# Reading a Binding Surface: A Nanobody on the Ribonuclease P Protein

## The surface to be covered

Look first at the target, the protein component of ribonuclease P from Planctomycetaceae, a partner of the RNA that trims transfer RNA precursors.

Target sequence: MTGSPNDPRRQNSSIKPFGFPSEHRIRSQQDFDAIYAAKQRAGDQNLLLFAIRNDLPQTRLGLSVSKKNGNAIKRARKKRLLREAFRLIRSQLPAGLDLIAIPRADQDGDLKGYQKSLKYLSQKLKRRLEQQSG

The binder covers a patch of mixed character. Tyr36, Leu48, Phe50 and Ile102 offer greasy surface, Lys39, Arg41, Lys68, Arg104 and Arg128 surround it with positive charge, and Asp33 adds one acid. What should a binder place against each?

Our first baseline is a nanobody, a single domain that reaches out with three loops, CDR1 to CDR3.

Starting binder: QVQLQESGGGLVQAGGSLRLSCAASGSISDDAFMGWYRQAPGKQRELVAHSLGDIYILYADSVKGRFTISRDNAKNTVYLQMNSLKPEDTAVYYCNANVYDEDIGFIDYWGQGTQVTVSS

Here is the predicted structure of the unmutated complex.
């Protein structure tokens, strides 16, 4: 359940949005296409992660959870876990990246695993992107 | 190492169809882009279509709606179904595998190419 700032049900309570802010989300197909076109990717047992540099102060995340991951309930669970993992460790990630996270279909996934993979793979991809700029 | 072998090219009249095949040696993971590029005489090689497993497919604008890329994992083969062919599609078609490497990012493997000629 997501509460917006304009939701009339929000009164005097500590409300923390459970999604992540729009400035940290990749939404357009055009943005996804640009990331895939760069082909820069790295993977581990939990994720395949793509990255490109953006011109923003923050890192943004897009998700691609294929139908091989299971039914809608299982896919929604993986999306929620990835969003939560990103939210919790966003300050530890390199800034200025657009990421696509693709969870491995043959793994159930968990919050700590996704956190570890996001940190490790994003740092690896940052180093590669810096080498391309040199 | 990956080796790629194209087949299925040839001469066809405009409006006709061809199906290109690309057999890969060894297993290619779902993390690889597999696809087709083409090069006409005097022009640069250009992307025709590529896919990343079942996650993502991209077609060049000039072939959208006419060409379809597909993959048969059991045969380790990638196909390009080309319909409604035009003389402008005349080129050598190359199979490509872009396989990521943990240290350098990605490595491109290329086939030898197969000629497609579309007559008026």
């Amino acid at each position: 359940m997501t509460g917006s700032p304009n939701d009339p049900r929000r009164q005097n309570s500590s409300i923390k949005p459970f999604g992540f802010p729009s400035e940290h989300r990749i939404r357009s197909q055009q943005d996804f296409d640009a990331i895939y076109a760069a082909k820069q990717r790295a993977g581990d047992q939990n994720l395949l992660l793509f990255a490109i540099r953006n011109d923003l102060p923050q890192t943004r995340l897009g998700l691609s959870v294929s139908k091989k991951n299971g039914n809608a309930i299982k896919r929604a669970r993986k999306k929620r876990l990835l969003r939560e993992a990103f939210r919790l460790i966003r300050s530890q990630l390199p800034a200025g990246l657009d990421l696509i996270a693709i969870p491995r279909a043959d793994q159930d996934g968990d919050l700590k695993g996704y956190q570890k993979s996001l940190k490790y793979l994003s740092q690896k991809l940052k180093r590669r992107l810096e080498q391309q700029s040199g | 190492q990956v080796q790629l072998q194209e087949s299925g090219g040839g001469l066809v009249q405009a409006g006709g169809s061809l199906r290109l095949s690309c057999a890969a040696s060894g297993s290619i993971s779902d993390d690889a882009f597999m696809g087709w590029y083409r090069q006409a005489p005097g022009k640069q090689r250009e992307l025709v279509a590529h896919s990343l497993g079942d996650i993502y497919i991209l077609y060049a604008d000039s072939v959208k709606g006419r060409f379809t890329i597909s993959r048969d994992n059991a045969k380790n083969t990638v196909y390009l179904q080309m319909n409604s062919l035009k003389p402008e599609d005349t080129a050598v078609y190359y199979c490509n595998a872009n396989v990521y490497d943990e240290d350098i990012g990605f490595i491109d493997y290329w086939g030898q190419g197969t000629q497609v000629t579309v007559s008026s």

In CDR1, the binder's Asp31 pairs with target Arg104 and its Phe33 lies over Tyr36, Lys39, Arg41 and Phe50. CDR2 brings Leu52, Ile55 and Tyr56; CDR3 brings Asn98 and Phe106. All of this is computed: both the structures and the verdicts on binding come from prediction at the interface, not from measurement.

## The third loop near Arg41

Trial 1

Problem: Binder Tyr100, in CDR3, only grazes target Arg41 and Ala42. Classify the effect of Y100R on interface affinity: enhancing, neutral or detrimental?

Solution: Detrimental, and the predicted loss is large. The baseline stays. Arg100 sits near target Arg104, like charge facing like. Asp31 and Glu102 lose their salt bridges to Arg104 and Lys124, and Phe106 leaves Lys39. Repulsion in an already basic area is the likely reason.

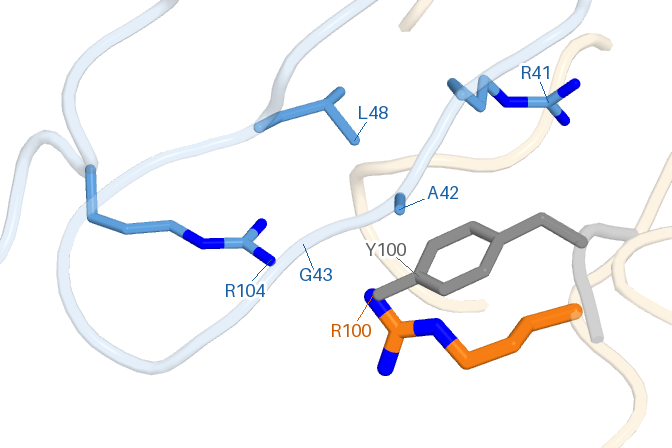
Close-up of Y100R with target Arg41, Ala42, Gly43, Leu48 and Arg104; the old side chain is gray, the new one orange and the target's residues blue. The close-ups each come from a single predicted structure, whose polar contacts are dashed; the description keeps to bonds found in a majority of the models.

Trial 2

Problem: Now reverse the charge and add a CDR2 mutation: L52F with Y100D. Leu52 rests on target Tyr36 and Phe50; Tyr100 is as before. I'm deciding whether to order this variant. Does it bind better or worse than the baseline?

Solution: Neither; predicted binding is about the same, and the baseline stays. Phe52 covers Arg41, Leu48 and Phe50, and Asp100 forms a salt bridge with Arg128. But Asp54 leaves Lys68, Tyr56 loses its hydrogen bond to Asp33, and Glu102 loses Lys124. Gains and losses may simply cancel.

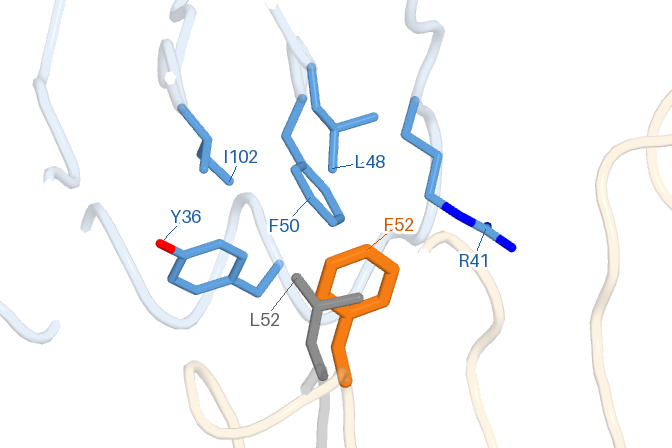
Close-up of L52F with target Tyr36, Arg41, Leu48, Phe50 and Ile102.

## The first loop and its greasy neighbors

Trial 3

Problem: In CDR1, Asp30 brushes target Lys68, while Phe33 covers Tyr36, Lys39, Arg41 and Phe50. Tell me if D30S with F33E compromises binding.

Solution: Yes, it is predicted to be badly compromised, so the baseline stays. Neither new side chain is placed with confidence, so there are no new contacts to read. Glutamate could in principle answer the nearby lysine and arginine, but it cannot replace an aromatic ring against Tyr36 and Phe50. That is a plausible reason, though the pair leaves the blame undivided.

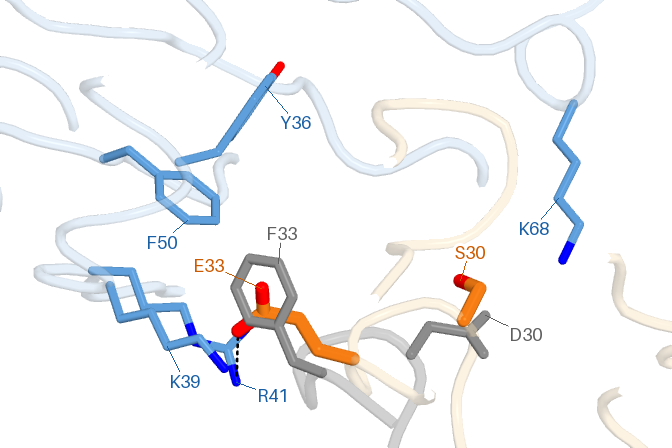
Close-up of F33E and D30S with target Tyr36, Lys39, Arg41, Phe50 and Lys68.

Trial 4

Problem: Ile55 in CDR2 sits against target Ile102. Asn98 in CDR3 lies on Lys39 and hydrogen-bonds to Arg41 through both backbone and side chain. Classify the joint effect of I55L and N98Y: enhancing, neutral or detrimental?

Solution: Detrimental again, by a wide predicted margin; the baseline is unchanged. The model gives no trustworthy position for either new residue. Tyrosine is much bulkier than asparagine and may not fit its place, but the contacts cannot confirm this or say which mutation matters more.

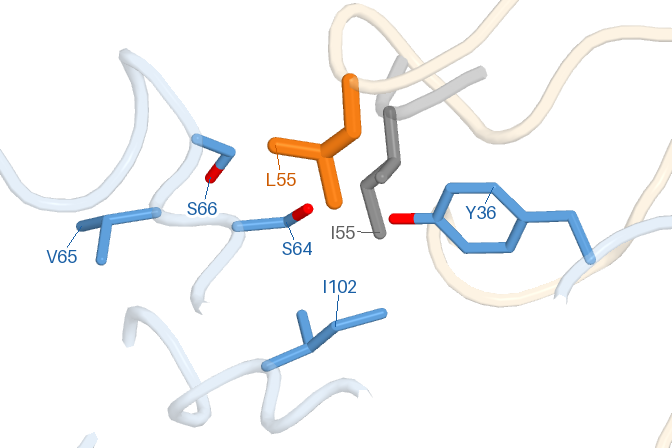
Close-up of I55L with target Tyr36, Ser64, Val65, Ser66 and Ile102.

Trial 5

Problem: Return to L52F, this time with Y100L. The old residues are those of the starting binder: Leu52 on Tyr36 and Phe50, Tyr100 grazing Arg41 and Ala42. Would you order this variant over the baseline?

Solution: Yes; predicted binding improves, and both mutations carry forward. Phe52 lies on Leu48 and Phe50, Leu100 rests on Arg41, and Tyr56 gains Ala37. The Asp54, Tyr56 and Glu102 polar contacts lost in Trial 2 are lost here too. Since Phe52 is common to both trials, the comparison favors leucine over aspartate at 100, perhaps because leucine covers the arginine without needing a charge partner.

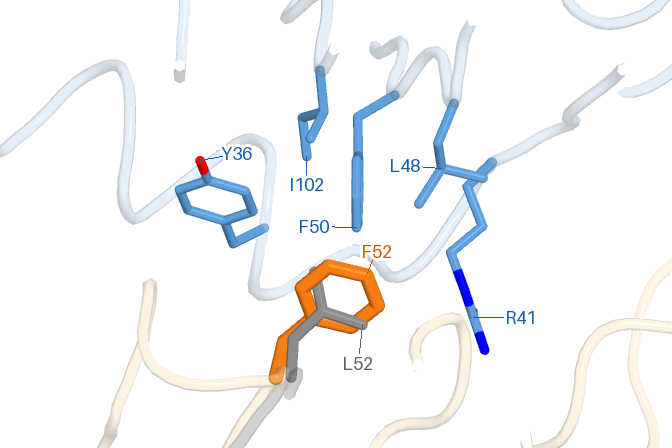
Close-up of L52F with target Tyr36, Arg41, Leu48, Phe50 and Ile102.

## The helix around Asp33 and Tyr36

Trial 6

Problem: In the new baseline, Asp30 holds a salt bridge with target Lys68, and Tyr56 lies across Asp33, Tyr36 and Ala37. Tell me if D30N with Y56R compromises binding.

Solution: It does, by prediction, and the baseline stays. Arg56 wins a salt bridge with Asp33 and covers Gln29 and Tyr36, while His50 and Phe52 pick up contacts with Lys39. Yet Asn30 finds no lasting partner, and Asp31 loses Arg41, Leu48 and Arg104. Removing an acid from a basic neighborhood may weigh heavily, though the two mutations cannot be separated.

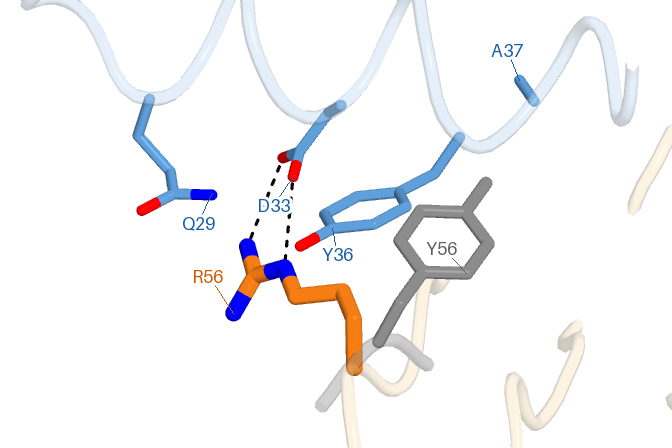
Close-up of Y56R with target Gln29, Asp33, Tyr36 and Ala37.

## The far end of the third loop

Trial 7

Problem: Leu58, at the end of CDR2, has no steady target contact; Phe106, late in CDR3, lies on Gln40. Classify L58Q with F106Q: enhancing, neutral or detrimental?

Solution: Enhancing, in the model's judgment, and both mutations join the baseline. Gln106 hydrogen-bonds to Arg41, Gln58 just reaches Ala37, and Phe52 extends to Ile102, while Asp30 lets go of Lys68. A polar side chain plausibly suits Arg41 better than a greasy ring does, but the credit is shared.

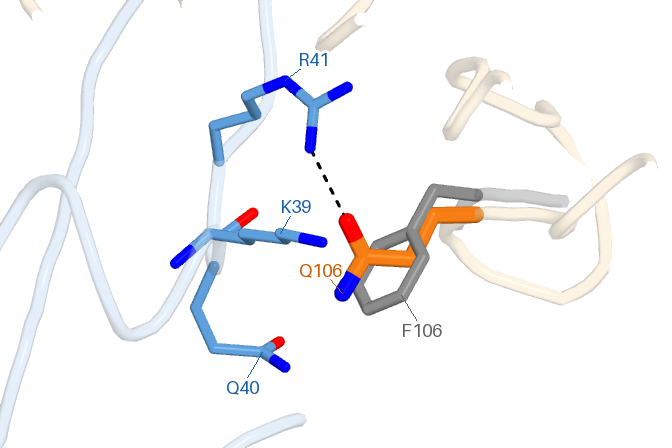
Close-up of F106Q with target Lys39, Gln40 and Arg41.

Trial 8

Problem: Gln106 now hydrogen-bonds to target Arg41. Suppose an aromatic ring returns there, alone: Q106W. Is this variant expected to bind better or worse than the baseline?

Solution: Worse; predicted binding drops, and Gln106 stays. Trp106 lies on Gln40, the Arg41 hydrogen bond is gone, and Phe52 no longer reaches Ile102. With a single mutation the inference is cleaner: size does not make up for the lost polar contact.

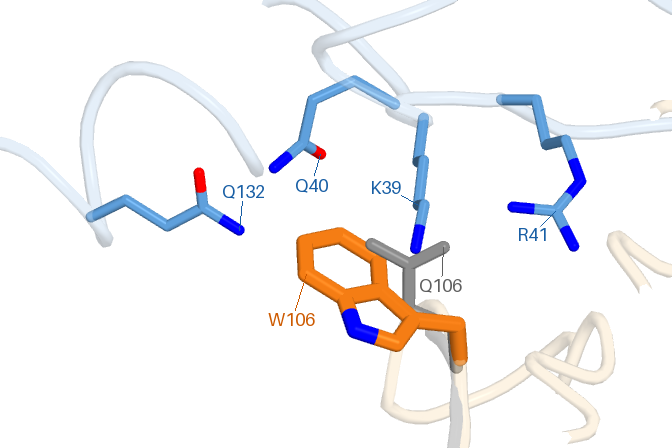
Close-up of Q106W with target Lys39, Gln40, Arg41 and Gln132.

Trial 9

Problem: Asn96 in CDR3 lightly meets target Lys39, and Leu100 covers Arg41. Tell me if N96R with L100E compromises binding.

Solution: Yes, the prediction is weaker binding, and the baseline holds. Glu100 covers Arg41 and Ala42 and gains a salt bridge with Arg128; His50 hydrogen-bonds to Lys39. Against that, Arg96 brings positive charge close to Lys39, Gln106 loses Arg41, and Phe52 loses Ile102. Like charges near Lys39 may contribute, but the pair hides each share.

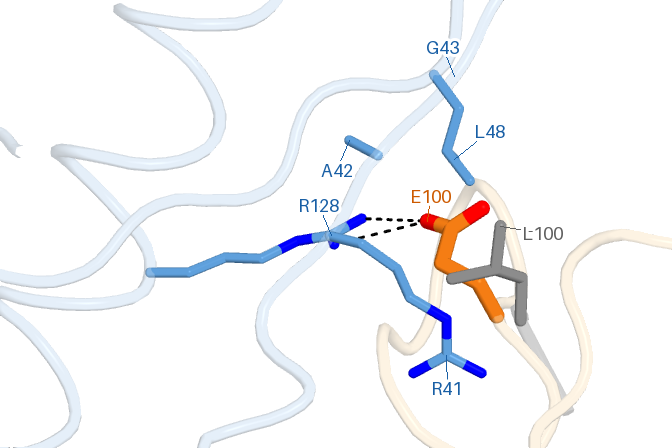
Close-up of L100E with target Arg41, Ala42, Gly43, Leu48 and Arg128.

## The second loop, from Lys68 to Ile102

Trial 10

Problem: Gly53 in CDR2 has no steady contact. Classify G53D, which sets an acid near target Lys68: enhancing, neutral or detrimental?

Solution: Neutral, as predicted, so glycine stays in the baseline. Asp53 does form a salt bridge with Lys68, and Asp30 forms one too. Two acids sharing one lysine may add little, especially at an exposed surface where water competes.

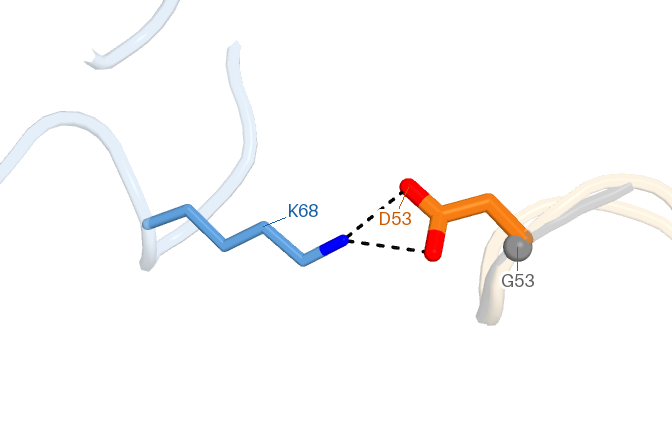
Close-up of G53D with target Lys68.

Trial 11

Problem: Phe52 covers target Leu48, Phe50 and Ile102; Tyr56 covers Asp33, Tyr36 and Ala37. Would you order F52N with Y56L over the baseline?

Solution: No; predicted binding is far worse, and the baseline stays. Asn52 only skims Arg41, Leu48 and Phe50, and Leu56 keeps Tyr36 alone. Asp54 reaches Lys68 and Ile55 reaches Ile102, but Asp31 loses Arg104 and Gln106 exchanges Arg41 for the backbone of Ala38. Losing two aromatic rings over greasy surface is the likely cause, as a pair.

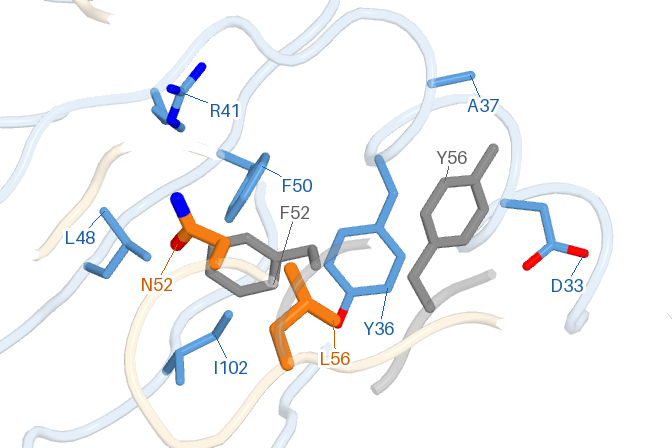
Close-up of F52N and Y56L with target Asp33, Tyr36, Ala37, Arg41, Leu48, Phe50 and Ile102.

Trial 12

Problem: Keep Phe52, but try Y56M with Q106W. Tyr56 still covers Asp33, Tyr36 and Ala37, and Gln106 still bonds to Arg41. Tell me if binding is compromised.

Solution: It is, severely, according to the prediction; nothing carries forward. Met56 holds only Tyr36, and Trp106 makes faint contact with Lys39, Gln40 and Arg41. New contacts from Asp30 to Lys68 and Ile55 to Ile102 do not rescue it. Q106W alone fared less badly against this same baseline, so methionine probably adds harm of its own.

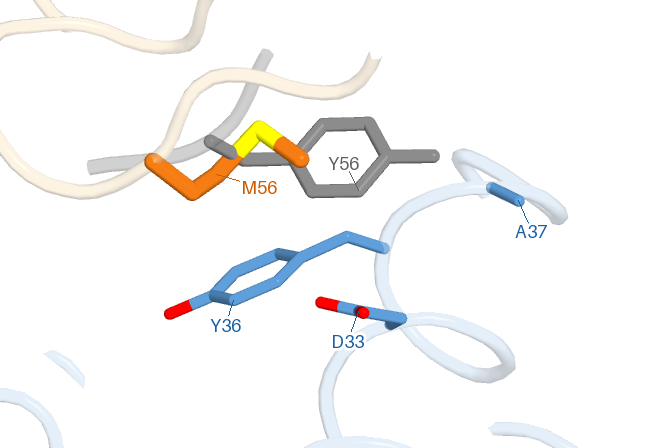
Close-up of Y56M with target Asp33, Tyr36 and Ala37.

Trial 13

Problem: Ile55 lies on target Tyr36, and Val99 in CDR3 skims Arg41. Classify I55T with V99W: enhancing, neutral or detrimental?

Solution: Detrimental, with a large predicted loss; the baseline stands. Thr55 hydrogen-bonds to Tyr36, and Trp99 meets Arg41 no more firmly than valine did. Asp30, Phe52 and Leu100 gain contacts, but Asp31 and Asn98 lose their backbone hydrogen bonds to Arg41. The bulky tryptophan may disturb the loop, though the contacts don't settle it.

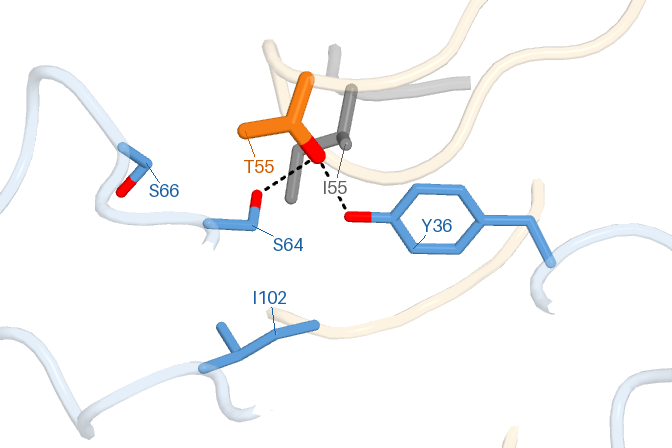
Close-up of I55T with target Tyr36, Ser64, Ser66 and Ile102.

## The edges of the third loop

Trial 14

Problem: Glu102 has no steady contact in the current baseline. I'm considering E102Y. Better or worse?

Solution: Neither; it is predicted to come out about even, so Glu102 remains. Tyr102 looks busy, lying on Gly43 and Asp44 and hydrogen-bonding to Arg104 and the backbone of Asp44. His50, Asp30 and Leu100 gain contacts as well. Gln106, however, loses Arg41, which may offset the gains.

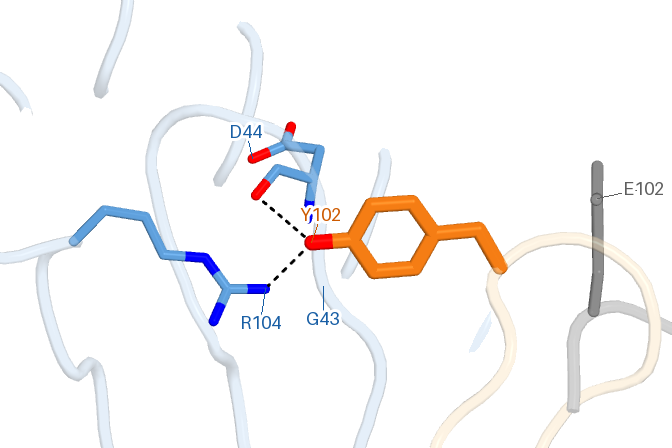
Close-up of E102Y with target Gly43, Asp44 and Arg104.

Trial 15

Problem: Leu100 covers target Arg41, and Gln106 hydrogen-bonds to it. Tell me if L100D with Q106M compromises binding.

Solution: Yes, binding is predicted to weaken, and the baseline stays. Asp100 pairs with Arg128 and Met106 rests on Arg41, but the hydrogen bond from 106 disappears and Phe52 loses Ile102. Methionine cannot offer glutamine's polar contact, a likely part of the cost.

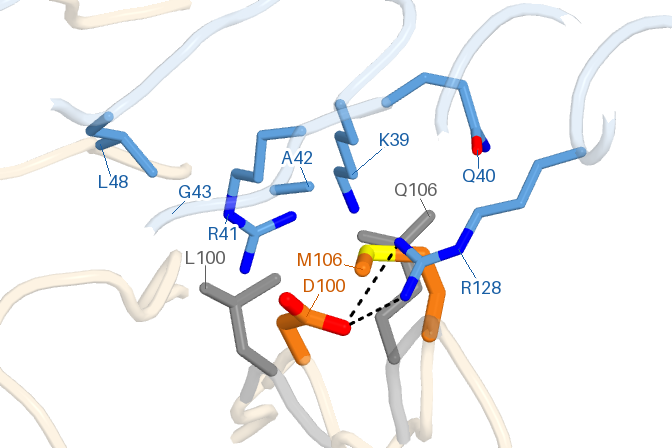
Close-up of Q106M and L100D with target Lys39, Gln40, Arg41, Ala42, Gly43, Leu48 and Arg128.

## Back to the helix, then outward

Trial 16

Problem: Tyr56 covers target Asp33, Tyr36 and Ala37. Y56F keeps the ring and removes only the hydroxyl. Classify it: enhancing, neutral or detrimental?

Solution: Enhancing, by prediction, and Phe56 enters the baseline. It covers the same three residues. Asp30 regains Lys68, His50 settles on Lys39, and Gln106 adds a hydrogen bond to the backbone of Arg41. The hydroxyl had no hydrogen bond to the target here, so burying it may have brought a cost without a return.

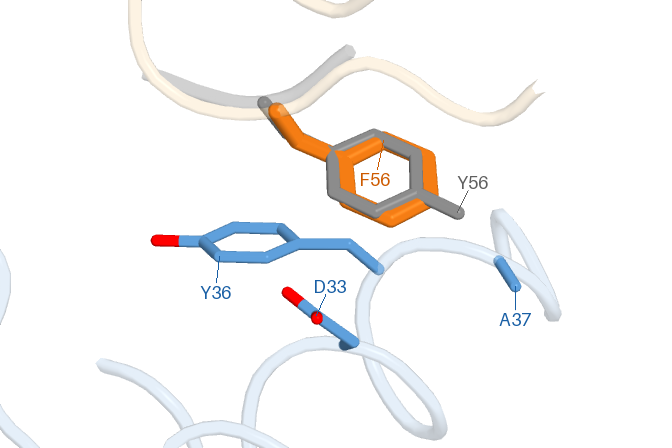
Close-up of Y56F with target Asp33, Tyr36 and Ala37.

Trial 17

Problem: Ile104 and Ile107, late in CDR3, have no steady contact with the target. Is I104R with I107F worth ordering over the baseline?

Solution: It is predicted to make no real difference, so the baseline stays. Neither new side chain finds the target, and the one gain is a hydrogen bond from Gln106 to the backbone of Lys39. Residues this far from the surface have little direct say.

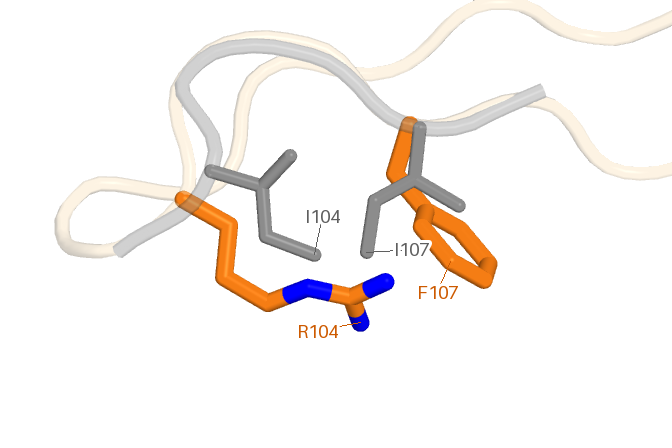
Close-up of I104R and I107F, with no target residue close enough to be drawn.

## What this target wants from a binder

The best design is therefore the baseline set by Trial 16, carrying L52F, Y100L, L58Q, F106Q and Y56F. It is predicted to bind far better than the starting binder, with a confidently modelled interface.

Final binder: QVQLQESGGGLVQAGGSLRLSCAASGSISDDAFMGWYRQAPGKQRELVAHSFGDIFIQYADSVKGRFTISRDNAKNTVYLQMNSLKPEDTAVYYCNANVLDEDIGQIDYWGQGTQVTVSS

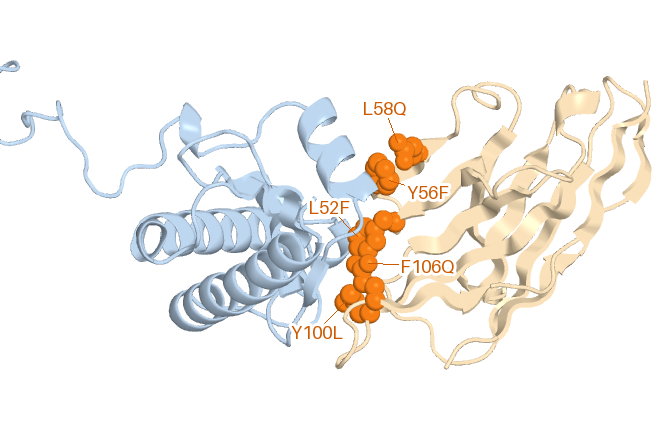
The whole final complex, with the target pale blue, the binder pale orange and the side chains that differ from the start shown as orange spheres.

The predictions favor flat aromatic rings over the greasy patch. Phenylalanine at 56 is the clearest case, since it beats tyrosine on its own; arginine, leucine and methionine there all appear in losing pairs. Phenylalanine at 52 and 33 also looks valuable, though both were tested only in combination.

Around Arg41, they favor glutamine at 106, where tryptophan alone does worse, and leucine at 100. Arginine at 100 is the plainest thing to avoid, while an acid there gains Arg128 without ever improving a design. Keeping Asn98 and Ile55 seems prudent, though their replacements were tried only in pairs.

Acids at 30 and 31 suit the basic rim, but the Asp30 bridge to Lys68 comes and goes, and a second acid at 53 adds nothing. Above all, a new salt bridge or hydrogen bond is not a gain in itself: ask what the rest of the interface gives up for it.